# Editing a minibinder against ketohydroxyglutarate aldolase

How do you cover a greasy patch that has charged neighbors? This site on ketohydroxyglutarate aldolase from Methylobacterium mixes leucine and isoleucine with aspartate and glutamate. A binder has to shield the nonpolar side chains from water while leaving the acids either solvated or paired.

Target sequence: MSEVQVSVSIPDSDRFESTVQAASAIGLKVQDKLDILGVATGSISRSALGKLRDVPGVDSVEVQREVGIPARVR

Starting minibinder, 87 residues: SFLMMATLIELRENFERAGLKRHVKSAELIMRQFARGGRESYRKVERLLKKLRKAAREAEKREPESQNIKEALRLIERAIRYVKALQ

Predicted starting complex, target first:
């Protein structure tokens, strides 16, 4: 229950890559970088969601599902 | 809702046949978002489909004779109509 799957909206295409790098530096484990959609997906600690939302260039963070309870993919 | 998912699968296949790897990955995210269900997810799917449509129109300008891109554009419009009806 400590990690959650997230969808990160990054609308400024000029800052997409640098914003993804900043998000990664705070603990986002990036799975997909979808520049066409202005979205990066991955997993992060639930405790870091507030920091992730505060990364310059991040417009929103949507939690898609919690990792490790309903879908034990490991 | 089977019709919507079938439409998204065909969309992904047309992007794949066109060699548009970034569009394939984008369609796959939309499929996952749609599968979560609910009004908020459907509103997000609609917004994402409109962005994918813009990118597909740009791809069509570069390859105006591609039947796979033309079909992808038709499938995006259909998917938008389906997801609007679910809201």
């Amino acid at each position: 229950m400590s990690e959650v799957q997230v969808s990160v909206s990054i609308p400024d295409s000029d800052r997409f890559e640098s914003t993804v790098q900043a998000a990664s530096a705070i603990g986002l484990k990036v799975q997909d970088k979808l520049d066409i959609l202005g979205v990066a997906t991955g997993s992060i600690s639930r405790s870091a969601l507030g920091k992730l939302r505060d990364v310059p260039g991040v417009d929103s963070v949507e939690v898609q599902r919690e990792v490790g309870i309903p879908a034990r993919v490991r | 809702s089977f019709l919507m998912m079938a439409t998204l699968i065909e969309l992904r296949e047309n992007f794949e046949r066109a060699g548009l790897k970034r569009h394939v990955k984008s369609a796959e995210l939309i499929m996952r978002q749609f599968a979560r269900g609910g009004r908020e997810s459907y509103r997000k799917v609609e917004r994402l489909l409109k962005k994918l449509r813009k990118a597909a129109r740009e791809a069509e300008k570069r390859e105006p004779e591609s039947q796979n891109i033309k079909e992808a554009l038709r499938l995006i419009e259909r998917a938008i109509r389906y997801v609007k009806a679910l809201q």

All structures and outcomes here are computed predictions, so real binding may differ. Each design edits the running best, initially the starting minibinder. Target residues are marked as such, and all others belong to the binder.

## Lysine 44 to arginine, leucine 48 to isoleucine

How do two conservative edits in helix 3 fare?

Prediction: The design ranks far worse. Originally, Lys44 bonds to target Ser7 and Glu62, and Leu48 touches target Leu37. The variant cannot be placed reliably, so contacts offer no explanation.

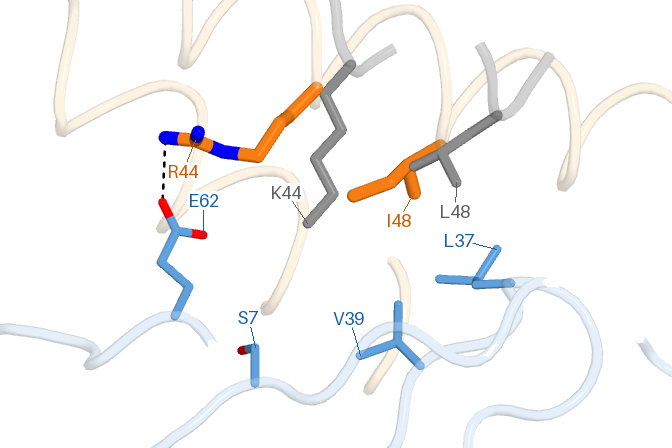
Lysine 44 to arginine and leucine 48 to isoleucine, with old side chains gray, new ones orange, and target Ser7, Leu37 and Glu62 blue. Only one of the repeated predictions is pictured each time, with dashes for its possible hydrogen bonds; the text goes by what most predictions agree on, which may be fewer bonds.

## Leucine 29 to serine, lysine 51 to phenylalanine

What if helix 2 gains a hydroxyl and helix 3 a ring?

Prediction: This underperforms in silico. Leu29 touches target Leu34 and Leu37, whereas Ser29 reaches only the former. Phe51, like the lysine, meets target Leu37. Reduced nonpolar coverage at 29 may contribute.

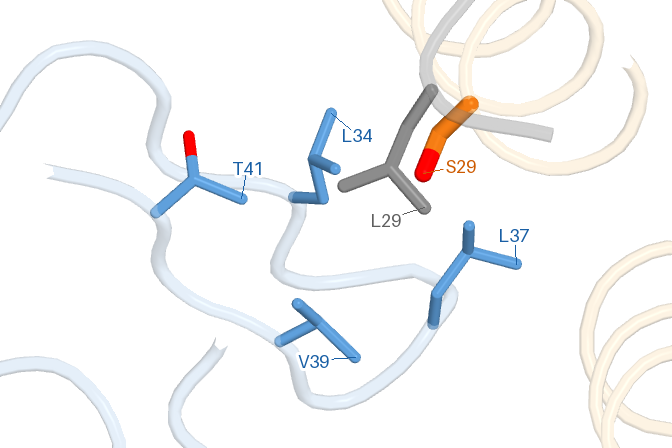
Leucine 29 to serine, with target Leu34 and Leu37.

## Histidine 23 to arginine, serine 26 to tryptophan

What does extra bulk on helix 2 do?

Prediction: It is predicted to be strongly deleterious. His23 and Ser26 lie against target Ile36 and Leu37 respectively, and the variant has no dependable docked position. Tryptophan may be too large for the serine's space.

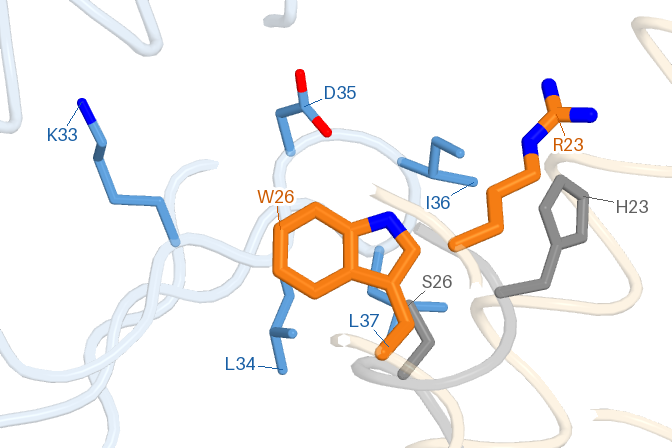
Serine 26 to tryptophan and histidine 23 to arginine, with target Ile36 and Leu37.

## Arginine 36 to lysine, leucine 52 to glutamate

What comes of swapping one base and adding an acid?

Prediction: The pair ranks far worse. Arg36 on helix 2 meets target Gln64, and Leu52 on helix 3 grazes target Ile36 and Leu37. No convincing complex emerges after the edits, perhaps because glutamate puts charge in nonpolar surroundings.

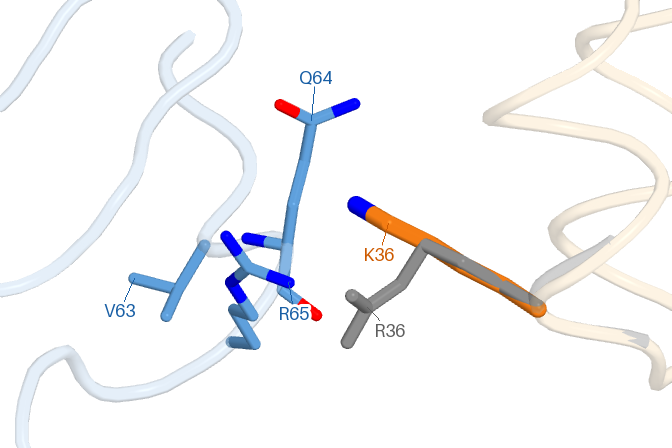
Arginine 36 to lysine, overlaid on the earlier pose, with target Gln64 and Arg65.

## Histidine 23 to tryptophan, lysine 51 to isoleucine

How does the site respond to greasier side chains?

Prediction: The design ranks worse. Position 23 still touches target Ile36, and 51 still touches target Leu37. However, the binder shifts and Ala55 loses target Ile36, suggesting a poorer overall fit.

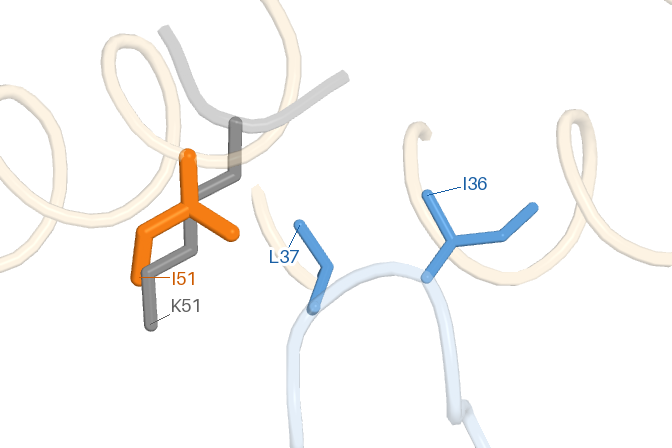
Lysine 51 to isoleucine, with target Ile36 and Leu37.

## Leucine 29 to isoleucine, arginine 36 to asparagine

What if one side chain branches earlier and another shortens?

Prediction: The edits are predicted to be deleterious. Ile29 retains target Leu34 and Leu37, but Asn36 gives up target Gln64 and only skims target Glu62 and Arg65. Asparagine may lack the reach.

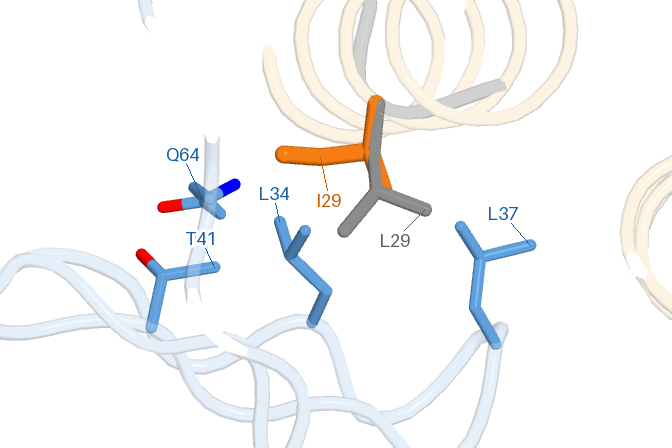
Leucine 29 to isoleucine, with the old binder overlaid on the new pose beside target Leu34 and Leu37.

## Arginine 22 to glutamine, alanine 55 to glycine

What follows from removing a charge and a methyl group?

Prediction: The design ranks better and becomes the running best. On helix 2, Arg22 forms a salt bridge with target Asp35 and touches target Ile36. Gln22 instead hydrogen-bonds to the backbone of both and rests against target Leu34 and Ile36. On helix 3, Gly55 keeps little of alanine's contact with target Ile36, and elsewhere Leu29 loses target Leu37. The amide's fit to exposed backbone may outweigh these losses, though neither edit is tested alone.

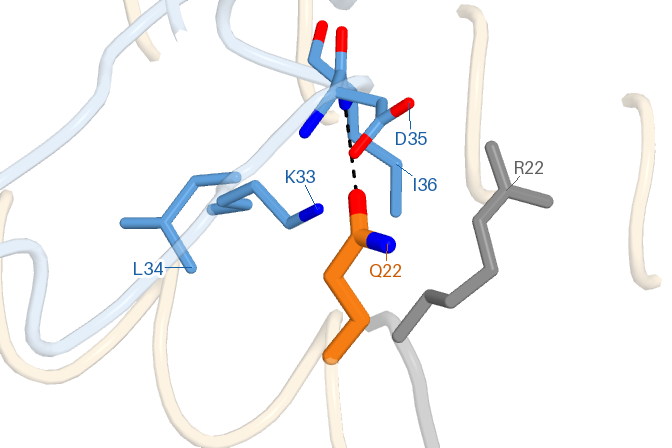
Arginine 22 to glutamine, with target Leu34, Asp35 and Ile36.

## Lysine 44 to tryptophan, leucine 52 to isoleucine

How does helix 3 take a large ring and a shifted branch?

Prediction: It underperforms badly in silico. Trp44 touches target Glu62 but cannot reproduce lysine's salt bridge, a plausible cost. Position 52 stays peripheral. Lys25 gains a bridge to target Asp32, while Gln22 loses its bond to target Ile36.

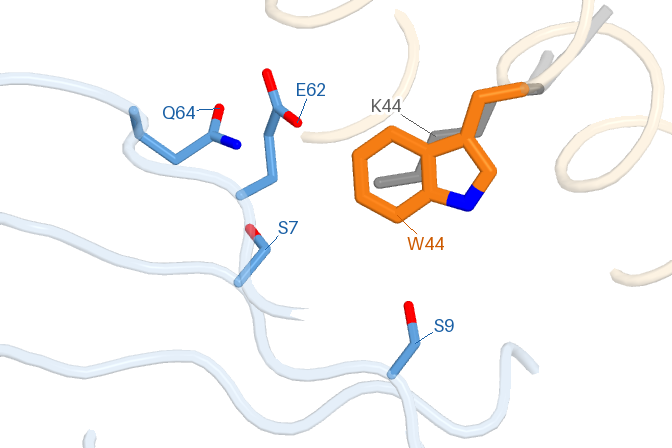
Lysine 44 to tryptophan, with target Ser7 and Glu62.

## Lysine 44 to leucine, glycine 55 to aspartate

What if helix 3 becomes more negative?

Prediction: The result ranks far worse. Leu44 forfeits the bridge to target Glu62, and Asp55 presses a charge against nonpolar target Ile36. Either could hurt. Gln22 also loses contacts with target Leu34 and Ile36, although Lys25 pairs with target Asp32.

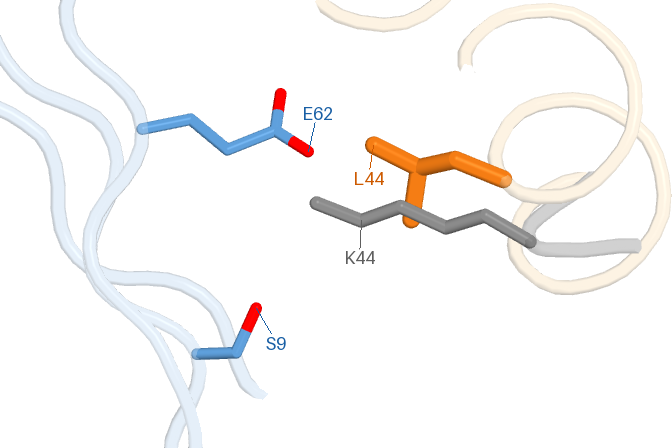
Lysine 44 to leucine, with target Ser9 and Glu62.

## Leucine 29 to lysine, lysine 51 to arginine

How do basic side chains fare at both positions?

Prediction: They are predicted to be strongly deleterious. In the running best, Leu29 covers target Leu34 and Val39, and Lys51 meets target Leu37. The variant's placement is uncertain, possibly because a charge at 29 is costly to bury.

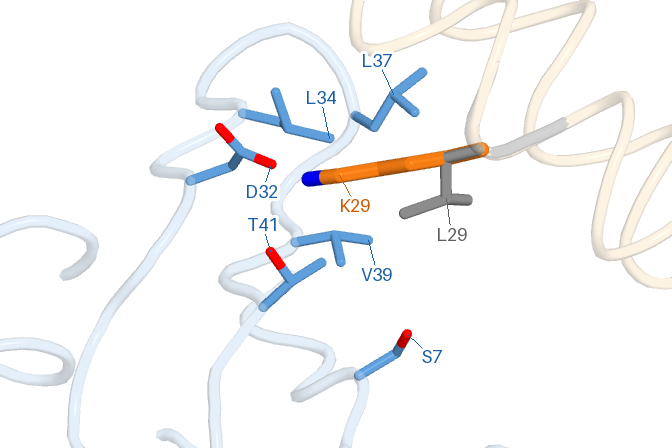
Leucine 29 to lysine, overlaid on the earlier pose, with target Leu34 and Val39.

## Histidine 23 to phenylalanine, lysine 44 to leucine

What happens when two polar side chains become hydrocarbons?

Prediction: The design ranks worse. Phe23 keeps histidine's contact with target Ile36, and Leu52 gains target Leu37. These apparently fail to offset the lost bridge from 44 to target Glu62 and the lost bond from Gln22 to target Ile36.

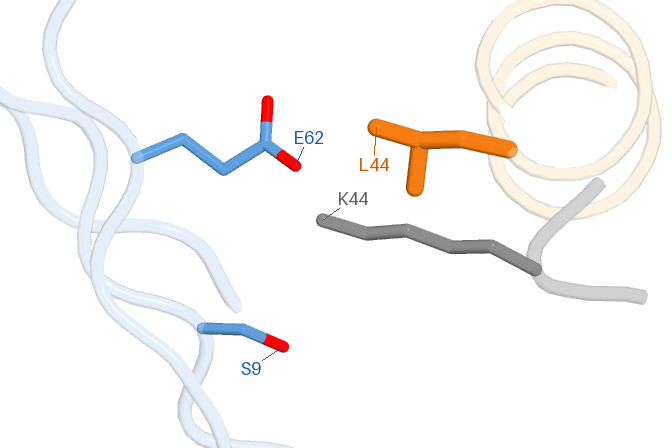
Lysine 44 to leucine, beside target Ser9 and Glu62.

## Phenylalanine 15 to leucine, lysine 44 to threonine

What do smaller residues in helices 1 and 3 do?

Prediction: They underperform in silico. Position 15 has no stable target contact either way, while Thr44 leaves the interface, giving up the bridge to target Glu62, a likely cost. Gln22 loses contacts with target Leu34 and Ile36 as Lys25 gains target Asp32.

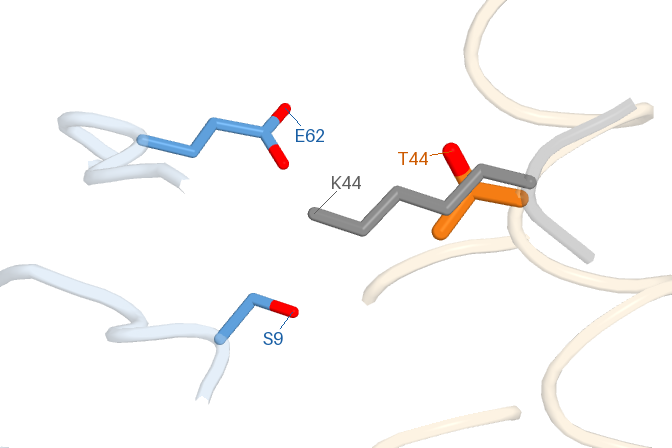
Lysine 44 to threonine, with target Ser9 and Glu62.

## Lysine 51 to methionine, glycine 55 to tyrosine

What about a neutral chain at 51 and a ring at 55?

Prediction: This combination ranks far worse. Lys51 lies along target Leu37, and Gly55 just brushes target Ile36. The edited binder finds no reliable pose, and crowding by tyrosine is one possible cause.

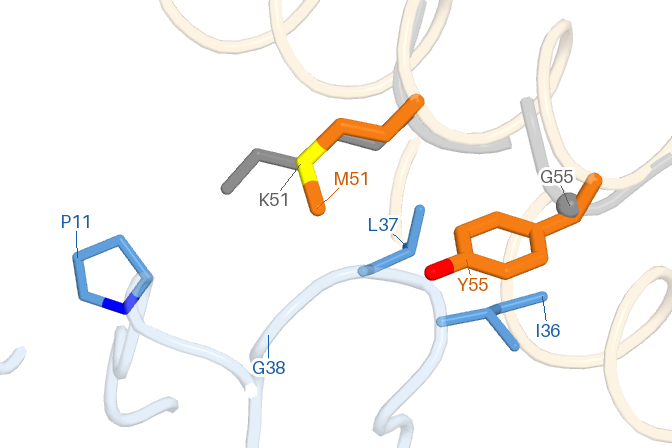
Lysine 51 to methionine and glycine 55 to tyrosine, with target Ile36 and Leu37.

## Leucine 29 to phenylalanine, lysine 51 to arginine

How does a ring at 29 combine with arginine at 51?

Prediction: The design far outperforms the running best in silico and replaces it. Where Leu29 reaches target Leu34 and Val39, Phe29 also covers target Ser7, Leu37 and Thr41. Arg51 keeps target Leu37 and adds hydrogen bonds to the backbone of target Pro11 and Ile36. Elsewhere, Arg12 and Glu16 engage target Arg72 and Lys25 bridges to target Asp32, while Gln22 largely lets go.

A broad ring plausibly suits this mostly nonpolar surface, and arginine can donate several hydrogen bonds. The earlier design with Lys29 and Arg51 differs only at 29, so phenylalanine is clearly favored over lysine there. Arginine's own share is unresolved.

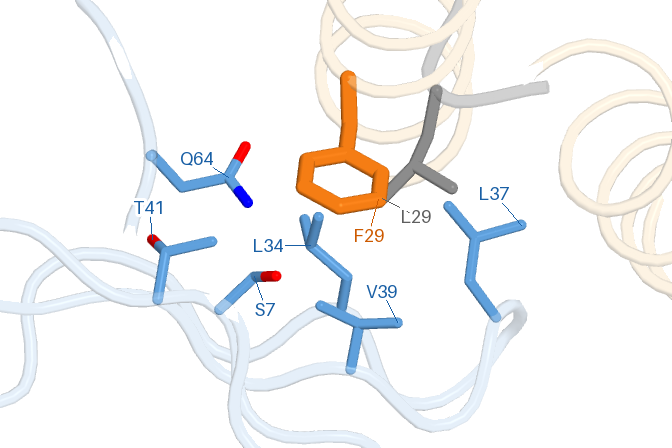
Leucine 29 to phenylalanine, with target Ser7, Leu34, Leu37, Val39 and Thr41.

## Glutamine 22 to phenylalanine, phenylalanine 29 to tyrosine

What do another ring and a hydroxyl bring?

Prediction: The design ranks worse. Tyr29 keeps phenylalanine's contacts and adds a hydrogen bond to target Ser7, while position 22 stays marginal. The cost may lie farther away, where Arg12 loses target Pro70 and Arg72, and Glu28 loses target Ile69.

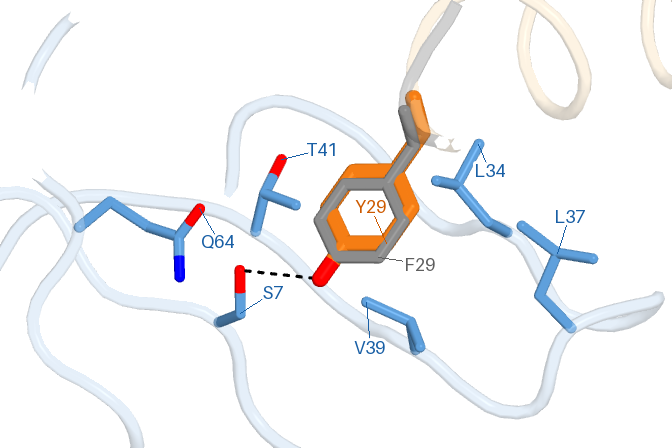
Phenylalanine 29 to tyrosine, with target Ser7, Leu34 and Leu37.

## Histidine 23 to tryptophan, glutamate 28 to tyrosine

How does helix 2 fare with two large aromatics?

Prediction: The pair is predicted to be deleterious. Glu28 touches target Ile69 and forms a salt bridge with target Arg72, whereas Tyr28 holds neither, which may explain the drop. Trp23 retains target Ile36 and Leu52 gains target Leu37, but Arg51 loses its bond to target Ile36.

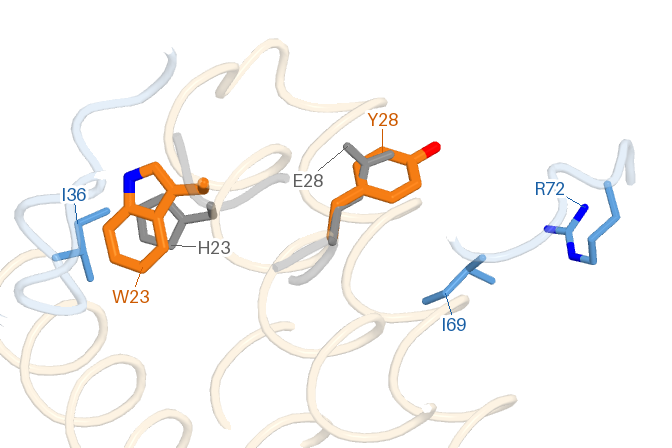
Glutamate 28 to tyrosine and histidine 23 to tryptophan, with target Ile36, Ile69 and Arg72.

## Arginine 12 to alanine, glutamate 28 to tyrosine

What if two charges facing the target's tail become neutral?

Prediction: This underperforms in silico. On helix 1, Ala12 lacks arginine's bond to the backbone of target Pro70 and its contact with target Arg72. Tyr28 trades target Ile69 and Arg72 for target Val73, and Glu16 loses its bridge to target Arg72. The modelled hold on the tail appears to loosen.

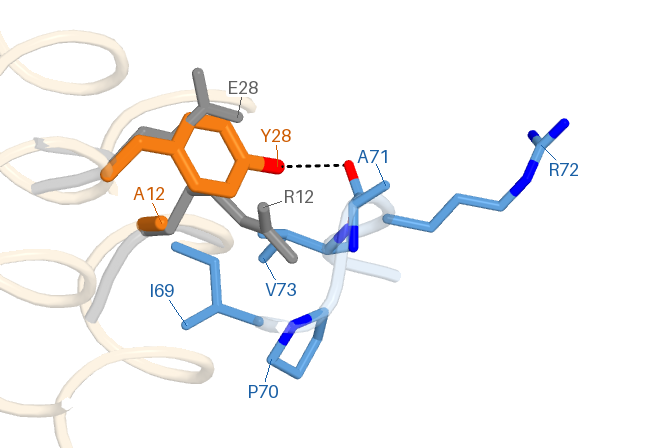
Glutamate 28 to tyrosine and arginine 12 to alanine, with target Ile69, Pro70, Arg72 and Val73.

## What this target wants from a binder

The overall best ranks far better than the start, with a confidently predicted interface. It carries arginine 22 to glutamine, leucine 29 to phenylalanine, lysine 51 to arginine and alanine 55 to glycine.

Final sequence: SFLMMATLIELRENFERAGLKQHVKSAEFIMRQFARGGRESYRKVERLLKRLRKGAREAEKREPESQNIKEALRLIERAIRYVKALQ

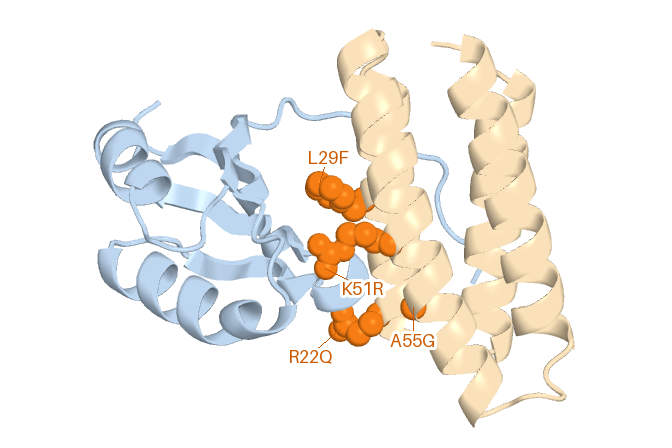
The final complex, with the target pale blue, the binder pale orange and side chains that differ from the start as orange spheres.

The predictions favor a well-covered nonpolar center. Phe29 spreads over target Leu34, Leu37 and Val39, while small Ser26 and aliphatic Ile30 and Leu48 surround target Leu37, and His23 meets target Ile36.

Around that center, they favor complementary polar groups: Lys44 and Arg36 for target Glu62, Lys25 for target Asp32, and Arg51 for the backbone of target Pro11 and Ile36. At the tail, acidic Glu16 and Glu28 pair with target Arg72, and Arg12 bonds to the backbone of target Pro70.

Because the edits come in pairs, warnings about single positions are tentative. The predictions favor keeping Lys44, His23 and Glu28, and avoiding polar or charged residues at 29, large rings at 26 or 55, and acids at 52 or 55.